Designing a minibinder for a nematode diphosphoinositol-polyphosphate diphosphatase

This site on the Mesorhabditis diphosphoinositol-polyphosphate diphosphatase combines an exposed strand edge, which offers backbone hydrogen bonds, with mostly hydrophobic side chains and a few charges. A binder has to cover the greasy surface without stranding the polar groups. Every structure here is computed, as is each verdict on whether binding rises, falls or holds.

Target: MDESLIASTSSLSSSSSSTISSTICGGKPLWKQSKHNGERLLDRDGYRQRAAALCLRRGQKSIEVLLINGGTEGEWVVPGGGVERAESPLDAAVRELEEEAGVRGDVLGTIGVFEEGHRKRRSSLVVLSPKEELKVWEEGALGRQRRWMSMDEAILLVKDSHKPILQAIPYN

Starting binder: MDNKVTIFFDVIENNGKKVRFSLEGEVYEYDIKTDKVTKLDRYTGEPLPATPEQEKKAKRYAHFYLELTGN

Structure prediction before any mutation:
């Protein structure tokens, strides 16, 4: 699959039905196909370095979190991805939030670490506040959705492996 | 199955004037009126010296918490 061709086609198609029809190829969302080929940094113990972008805001009743849809219908995930060469985990969280969720966020800090021992992944849990929500963004142009949720709703809808991340936030 | 979250930010108490919380293994108390954070001995509750960087970071987390919670 040619990423440059897909990007050109998406640019030429701009917000059309053809963009929606091209968002799933081979049973896999379009935004996932190129990410599996990216370079990733490792920690000294061989864990892949990742950043999770916990974009939080004060809602009317409760703290809300921004989730994006995963690869499975009805599944939601915390935005995030691999830390790249010459990039800090904080910079990676900012970049991934903009790329995946179309939000430019201000980093408030790293509140913890999420380790997936079986997969040897270590994600810095970076909290961000939203500064700007873009109407058009990289993965949104490929059909990825974003959704602000109360913490209660997010815990119910987020994929099982991410539930502990949200449950650790003191939202009640 | 070996999924593990290590969170080192937890709010212990918020009485409307001060917020007590843990951050990176230390206990802190933020005074809303004075905008100052104090590091506390976790056993005695007595003030401990904090580095300028500990104070800066703890205050930043306290502001974040207050921003998000509307207190």

The 71-residue binder lays its first strand along target residues Ile111 to Glu115 and rests its helix alongside. Substituted residues are always the binder's, and the partners they touch are the target's. Each round modifies the baseline, meaning the best design so far.

1. Asn3→His + Tyr61→Asn + Leu68→Asp. Asn3 rests on target Phe114 and Glu116, Tyr61 on Ile111 while hydrogen-bonding to Thr110's backbone, and Leu68 on Leu56 and Ile63. The variant shows greatly reduced predicted binding and no reliable docking. Placing carboxylate against hydrocarbon at 68 is a plausible cause, though the other substitutions may contribute.

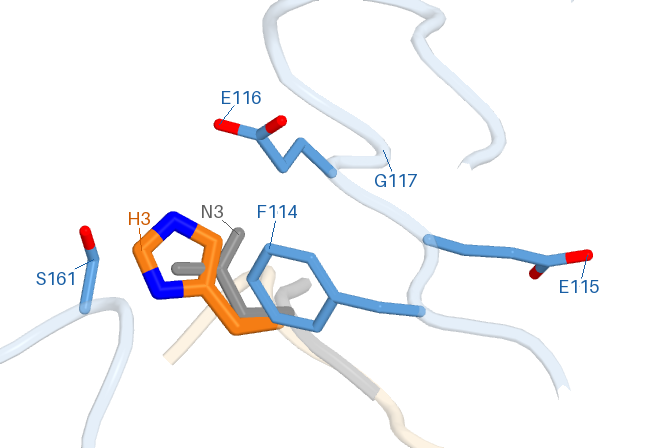
Asn3→His near target Phe114 and Glu116, with the old side chain gray, the new one orange and the target's residues blue. Each close-up shows one of several predicted models, with close polar atoms joined by dashes; the discussion ignores those that don't recur across predictions.

2. Ile7→Asp + Asp10→Arg + Tyr61→Val + Leu68→Tyr. Ile7 contacts target Ile111 and Ala168, Asp10 has no lasting partner, and Tyr61 and Leu68 sit as before. This binder is predicted to underperform the baseline badly. No convincing complex forms, perhaps because position 7 buries a charge while the helix contacts are reshaped.

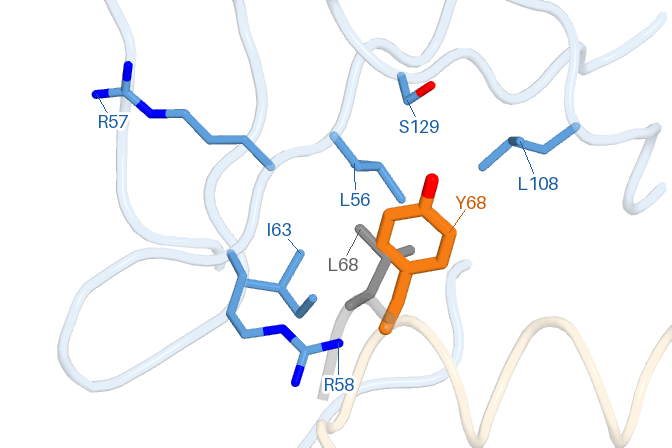
Leu68→Tyr beside target Leu56, Arg58 and Ile63.

3. Phe8→Val + Tyr61→Phe + Gly70→Ala. Phe8 pairs its backbone with target Ile111 and touches Gly112, Tyr61 bonds to Thr110, and Gly70 grazes Arg58. If these are adopted, the target is predicted to be held about equally tightly, so the baseline stays. Val8 preserves the pairing, and Phe61 trades its hydrogen bond for packing on Thr110. Neither the ring at 8 nor the hydroxyl at 61 seems essential here.

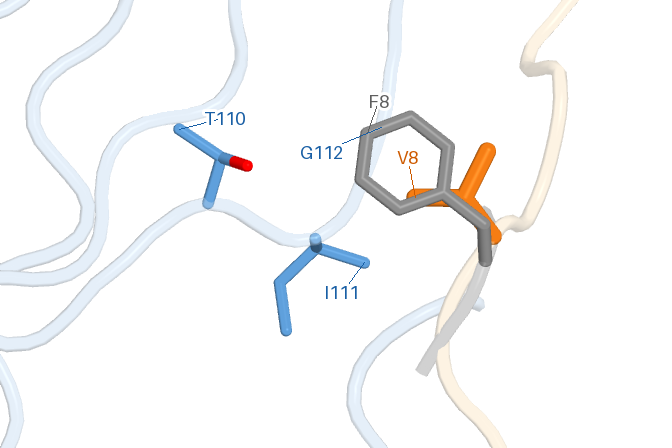
Phe8→Val beside target Thr110, Ile111 and Gly112.

4. Ile7→Asn + Phe8→Val + Phe64→Leu. Ile7 and Phe8 flank target Ile111, while Phe64 covers Leu108 and Val127. The prediction flags a large affinity gain, and this becomes the baseline. Asn7 only brushes the target and Leu64 keeps Leu108, while binder Val5 reaches Leu125, Phe9 reaches Pro170 and Tyr65 bonds to Asn172's backbone. Less bulk may let the binder seat differently. Val8 also appeared in the neutral round 3, which points tentatively toward positions 7 and 64.

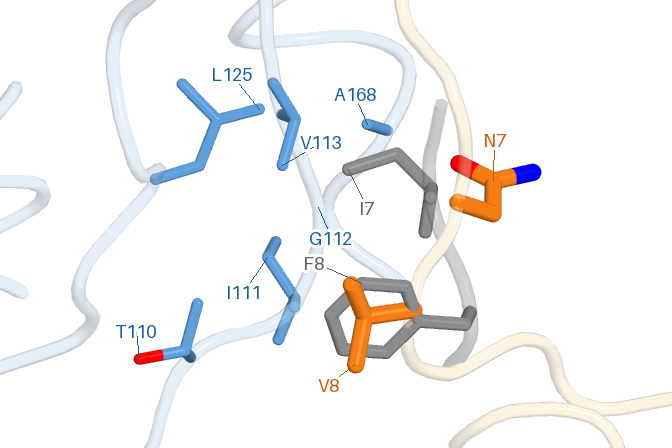
Phe8→Val and Ile7→Asn near target Ile111, Gly112 and Ala168.

5. Val8→Thr + Glu46→Asp. Val8 lies against target Ile111 and Gly112, and Glu46 has no regular contact. The variant is predicted to bind more avidly, and both substitutions carry forward. Thr8 keeps the pairing and adds hydrogen bonds to the backbone of Ile111 and Gly112. A hydroxyl on a valine-shaped side chain probably suits this strand edge, although Asp46, still without a partner, is not tested separately.

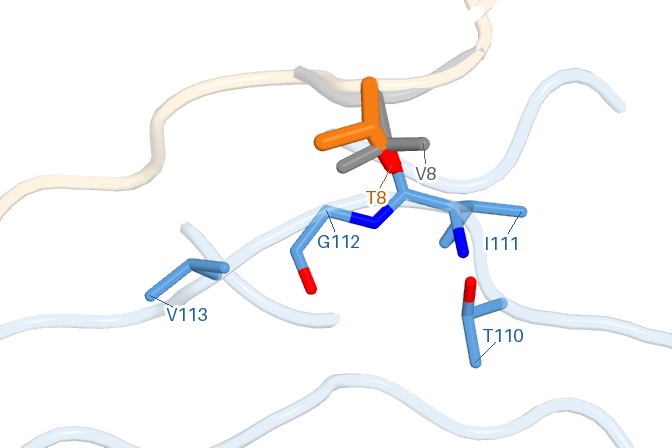
Val8→Thr along target Thr110 to Val113.

6. Asp2→Glu + Val5→Phe + Tyr65→Lys. Asp2 pairs with target Gly117, Val5 nestles among Phe114, Leu125 and Pro164, and Tyr65 touches Pro170 and bonds to Asn172. Modelled binding drops sharply, with no dependable pose. Phenylalanine may overfill the space at 5, and lysine may replace the ring at 65 poorly.

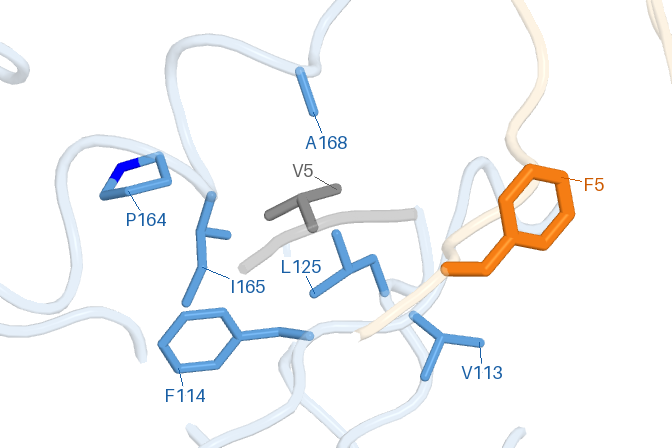
Val5→Phe, overlaid on the earlier design's pose, among target Phe114, Leu125 and Pro164.

7. Lys4→Ile + Thr8→Asn + Glu67→Ile. Lys4 pairs with target Glu115, Thr8 bonds to Ile111 and Gly112, and Glu67 makes a backbone hydrogen bond to Arg58. This combination is expected to underperform the baseline. Strand pairing survives, but Asn8 bonds to Thr110 in place of threonine's extra backbone bonds, and Ile67 merely skims Arg58 and Ile63. Those polar losses could explain the decline.

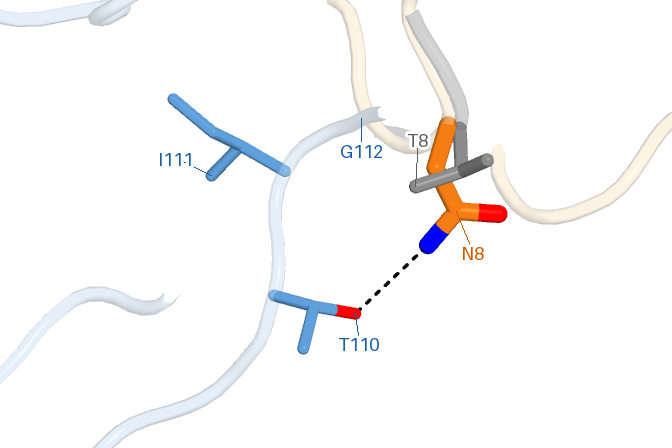
Thr8→Asn next to target Thr110, Ile111 and Gly112.

8. Thr6→Ile + Lys36→Glu + Thr69→Ile + Gly70→Arg. Thr6 pairs with target Val113, Lys36 has no stable partner, Thr69 touches Tyr171, and Gly70 grazes Arg58. With these adopted, the target is expected to be held more tightly, so the baseline advances. Ile6 adds packing on Glu115, and Ile69 spans Tyr171 and Asn172. Arg70 makes a backbone hydrogen bond to Arg58 despite their like charges, and binder Glu67 gains a salt bridge to that arginine. The benefit may be shared among these contacts.

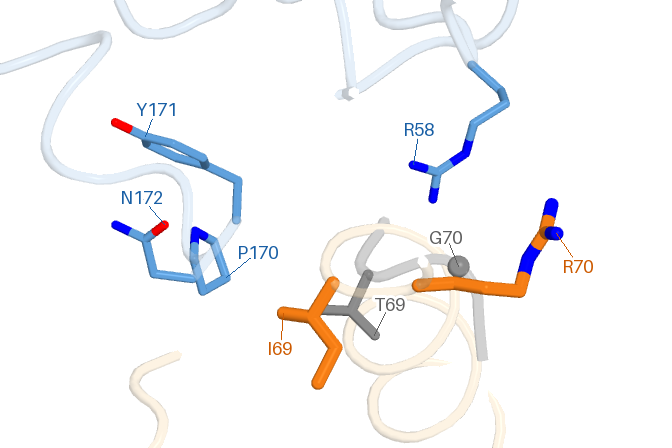
Thr69→Ile and Gly70→Arg near target Arg58, Tyr171 and Asn172.

9. Asn7→Leu + Gly45→Asp. Asn7 lightly touches target Ile111, Gly112 and Ala168, while Gly45 makes no steady contact. The calculation flags a large loss of predicted affinity. Leu7 packs against Ile111 and Ala168, but binder Thr8 and Arg60 lose their bonds to the backbone of Gly112 and Leu108, respectively. The extra packing may disturb the seating, or replacing glycine may strain its loop.

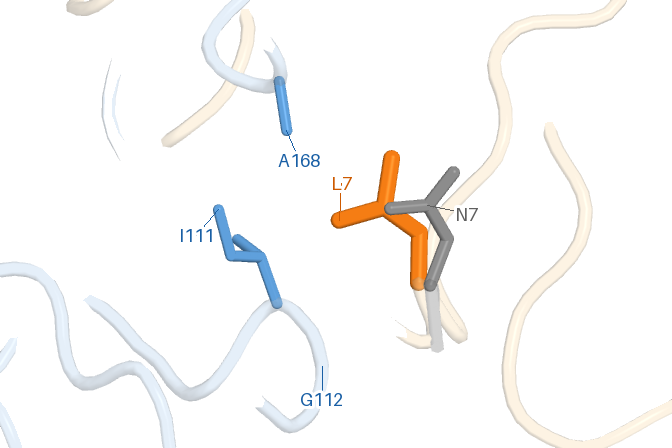
Asn7→Leu beside target Ile111, Gly112 and Ala168.

10. Asp2→Asn + Phe9→Met + Arg60→Phe + Arg70→Leu. Asp2 touches target Gly117, Phe9 bridges Ile111 and Pro170, Arg60 bonds to Leu108's backbone, and Arg70 to Arg58. The variant is expected to bind far less avidly. Phe60 packs on Leu108, Gly109 and Val127, but Leu70 disengages, and both Met9 and Thr8 lose their hydrogen bonds to Ile111. The new hydrophobic contact apparently cannot compensate for frayed strand pairing.

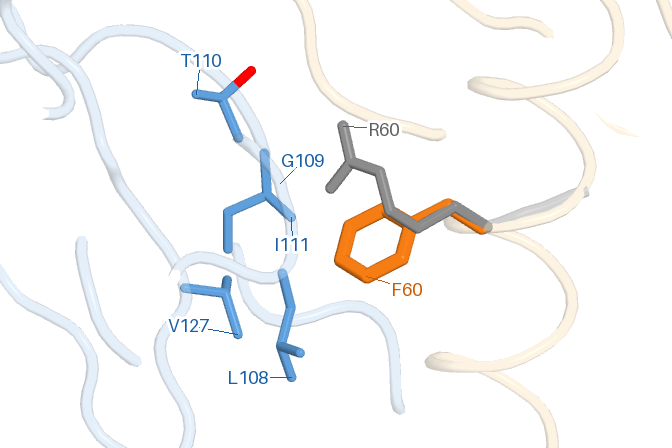
Arg60→Phe near target Leu108, Gly109 and Val127, with the old binder overlaid on the new pose.

11. Asn7→Leu + Gly45→Asp + Tyr65→Phe. Asn7 skims target Ile111 and Ala168, Gly45 has no partner, and Tyr65 rests on Pro170. Predicted binding is greatly reduced. Leu7 packs as in round 9, while Phe65 leaves Pro170 and binder Glu67 loses Arg58. The first two substitutions already fared badly together, so the missing hydroxyl's role is unclear.

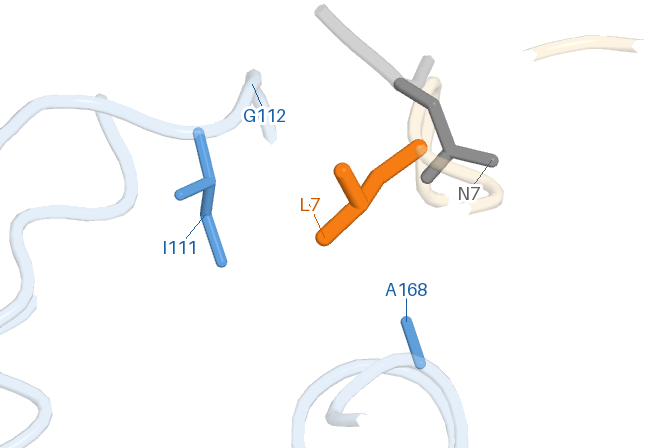
Asn7→Leu with target Ile111, Gly112 and Ala168.

12. Asn3→Asp + Phe9→Leu + Tyr65→Trp + Ile69→Leu. Asn3 lies on target Phe114 and Glu116, Phe9 and Tyr65 share Pro170, and Ile69 covers Tyr171 and Asn172. This binder falls far short of the baseline in predicted binding and finds no trustworthy pose. Asp3 could repel Glu116, while the others may spoil the fit around the target's tail.

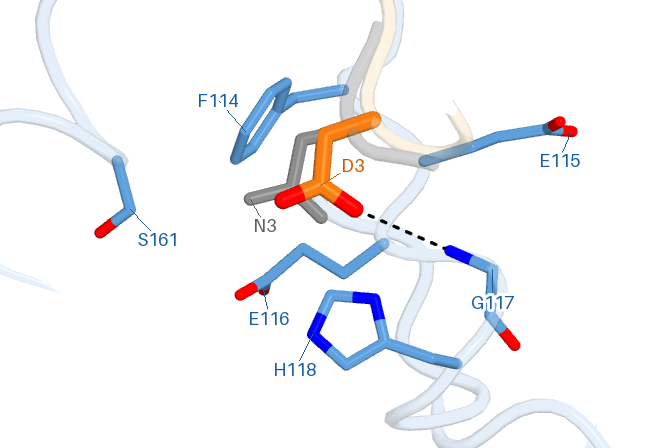
Asn3→Asp near target Phe114 and Glu116.

13. Asn7→Ile + Ile69→Thr. Asn7 brushes target Ile111 and Ala168, and Ile69 sits on Tyr171 and Asn172. Should both revert to their starting residues, the predicted hold is much weaker, with no reliable docking. Thr69 was present during the gains of rounds 4 and 5, so suspicion falls more on Ile7.

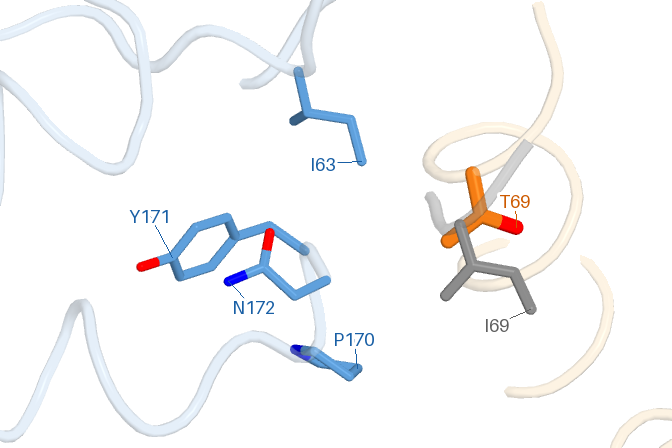
Ile69→Thr near target Pro170, Tyr171 and Asn172.

14. Arg60→Lys + Leu64→Ile + Tyr65→Phe + Leu68→Asp. Arg60 and Leu64 engage target Leu108, Tyr65 touches Pro170, and Leu68 contacts Leu56, Ile63 and Pro170. The model flags a large loss of computed affinity. The binder shifts, all four positions disengage, and Thr8 loses its bonds to Ile111. As in round 1, aspartate at 68 looks poorly suited to the hydrophobic patch, though it never appears alone.

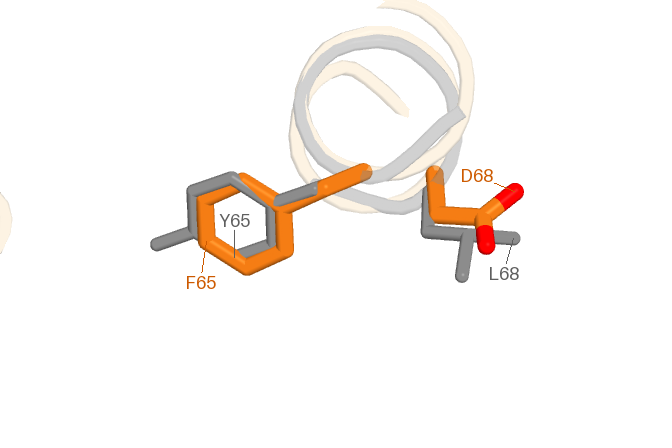
Leu68→Asp and Tyr65→Phe, with the old binder overlaid on the new pose and no target residue close enough to draw.

15. Asn7→Leu + Lys56→Glu + Ala62→Val. Asn7 grazes target Ile111, Gly112 and Ala168, while binder Lys56 and Ala62 have no lasting partners. The variant is predicted to bind far less avidly. Leu7 makes little contact, and the Thr8–Gly112 and Arg60–Leu108 bonds disappear again. That repeats round 9 without Asp45, strengthening the inference that leucine at 7 upsets the seating.

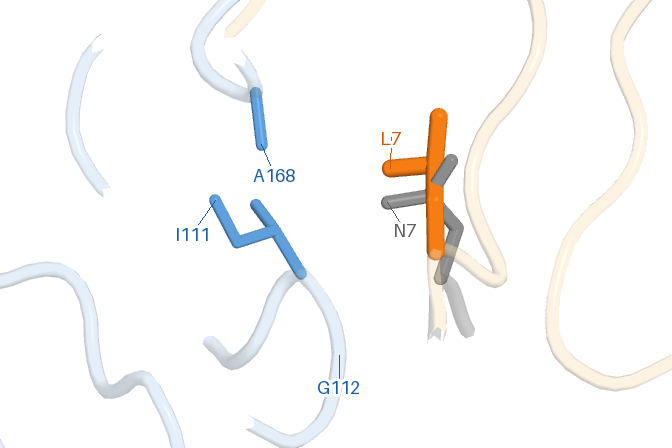
Asn7→Leu near target Ile111, Gly112 and Ala168.

The best design comes from round 8 and is predicted to bind far better than the start. It carries Thr6→Ile + Ile7→Asn + Phe8→Thr + Lys36→Glu + Glu46→Asp + Phe64→Leu + Thr69→Ile + Gly70→Arg.

Final binder: MDNKVINTFDVIENNGKKVRFSLEGEVYEYDIKTDEVTKLDRYTGDPLPATPEQEKKAKRYAHLYLELIRN

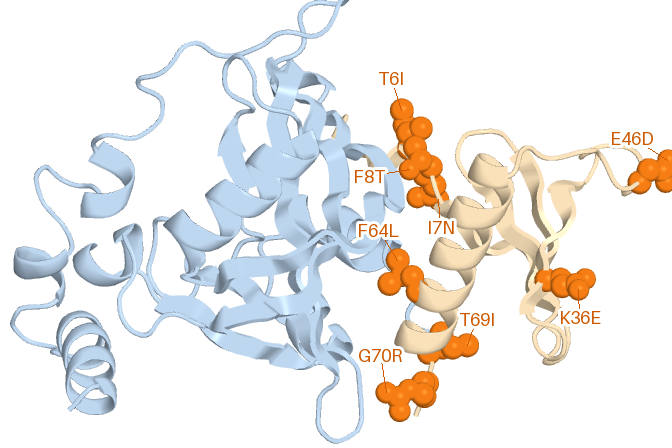
The final complex, with the target pale blue, the binder pale orange and side chains that differ from the start as orange spheres.

The predictions favor continuous backbone pairing of binder positions 4, 6, 8 and 9 with target Glu115, Val113 and Ile111. Along that strand they favor compact valine at 5, lightly touching asparagine at 7, a threonine hydroxyl at 8 and phenylalanine at 9. On the helix they favor Arg60 and Leu64 at target Leu108, Tyr61 at Thr110, Tyr65 at Pro170, Glu67 at Arg58, and aliphatic side chains at 68 and 69. Since every variant combines substitutions, these individual preferences remain inferences. The modelled results argue against leucine or isoleucine at 7, a bulky ring at 5, acids at 3 or 68, and extra hydrophobic contact that costs hydrogen bonds to the target's backbone.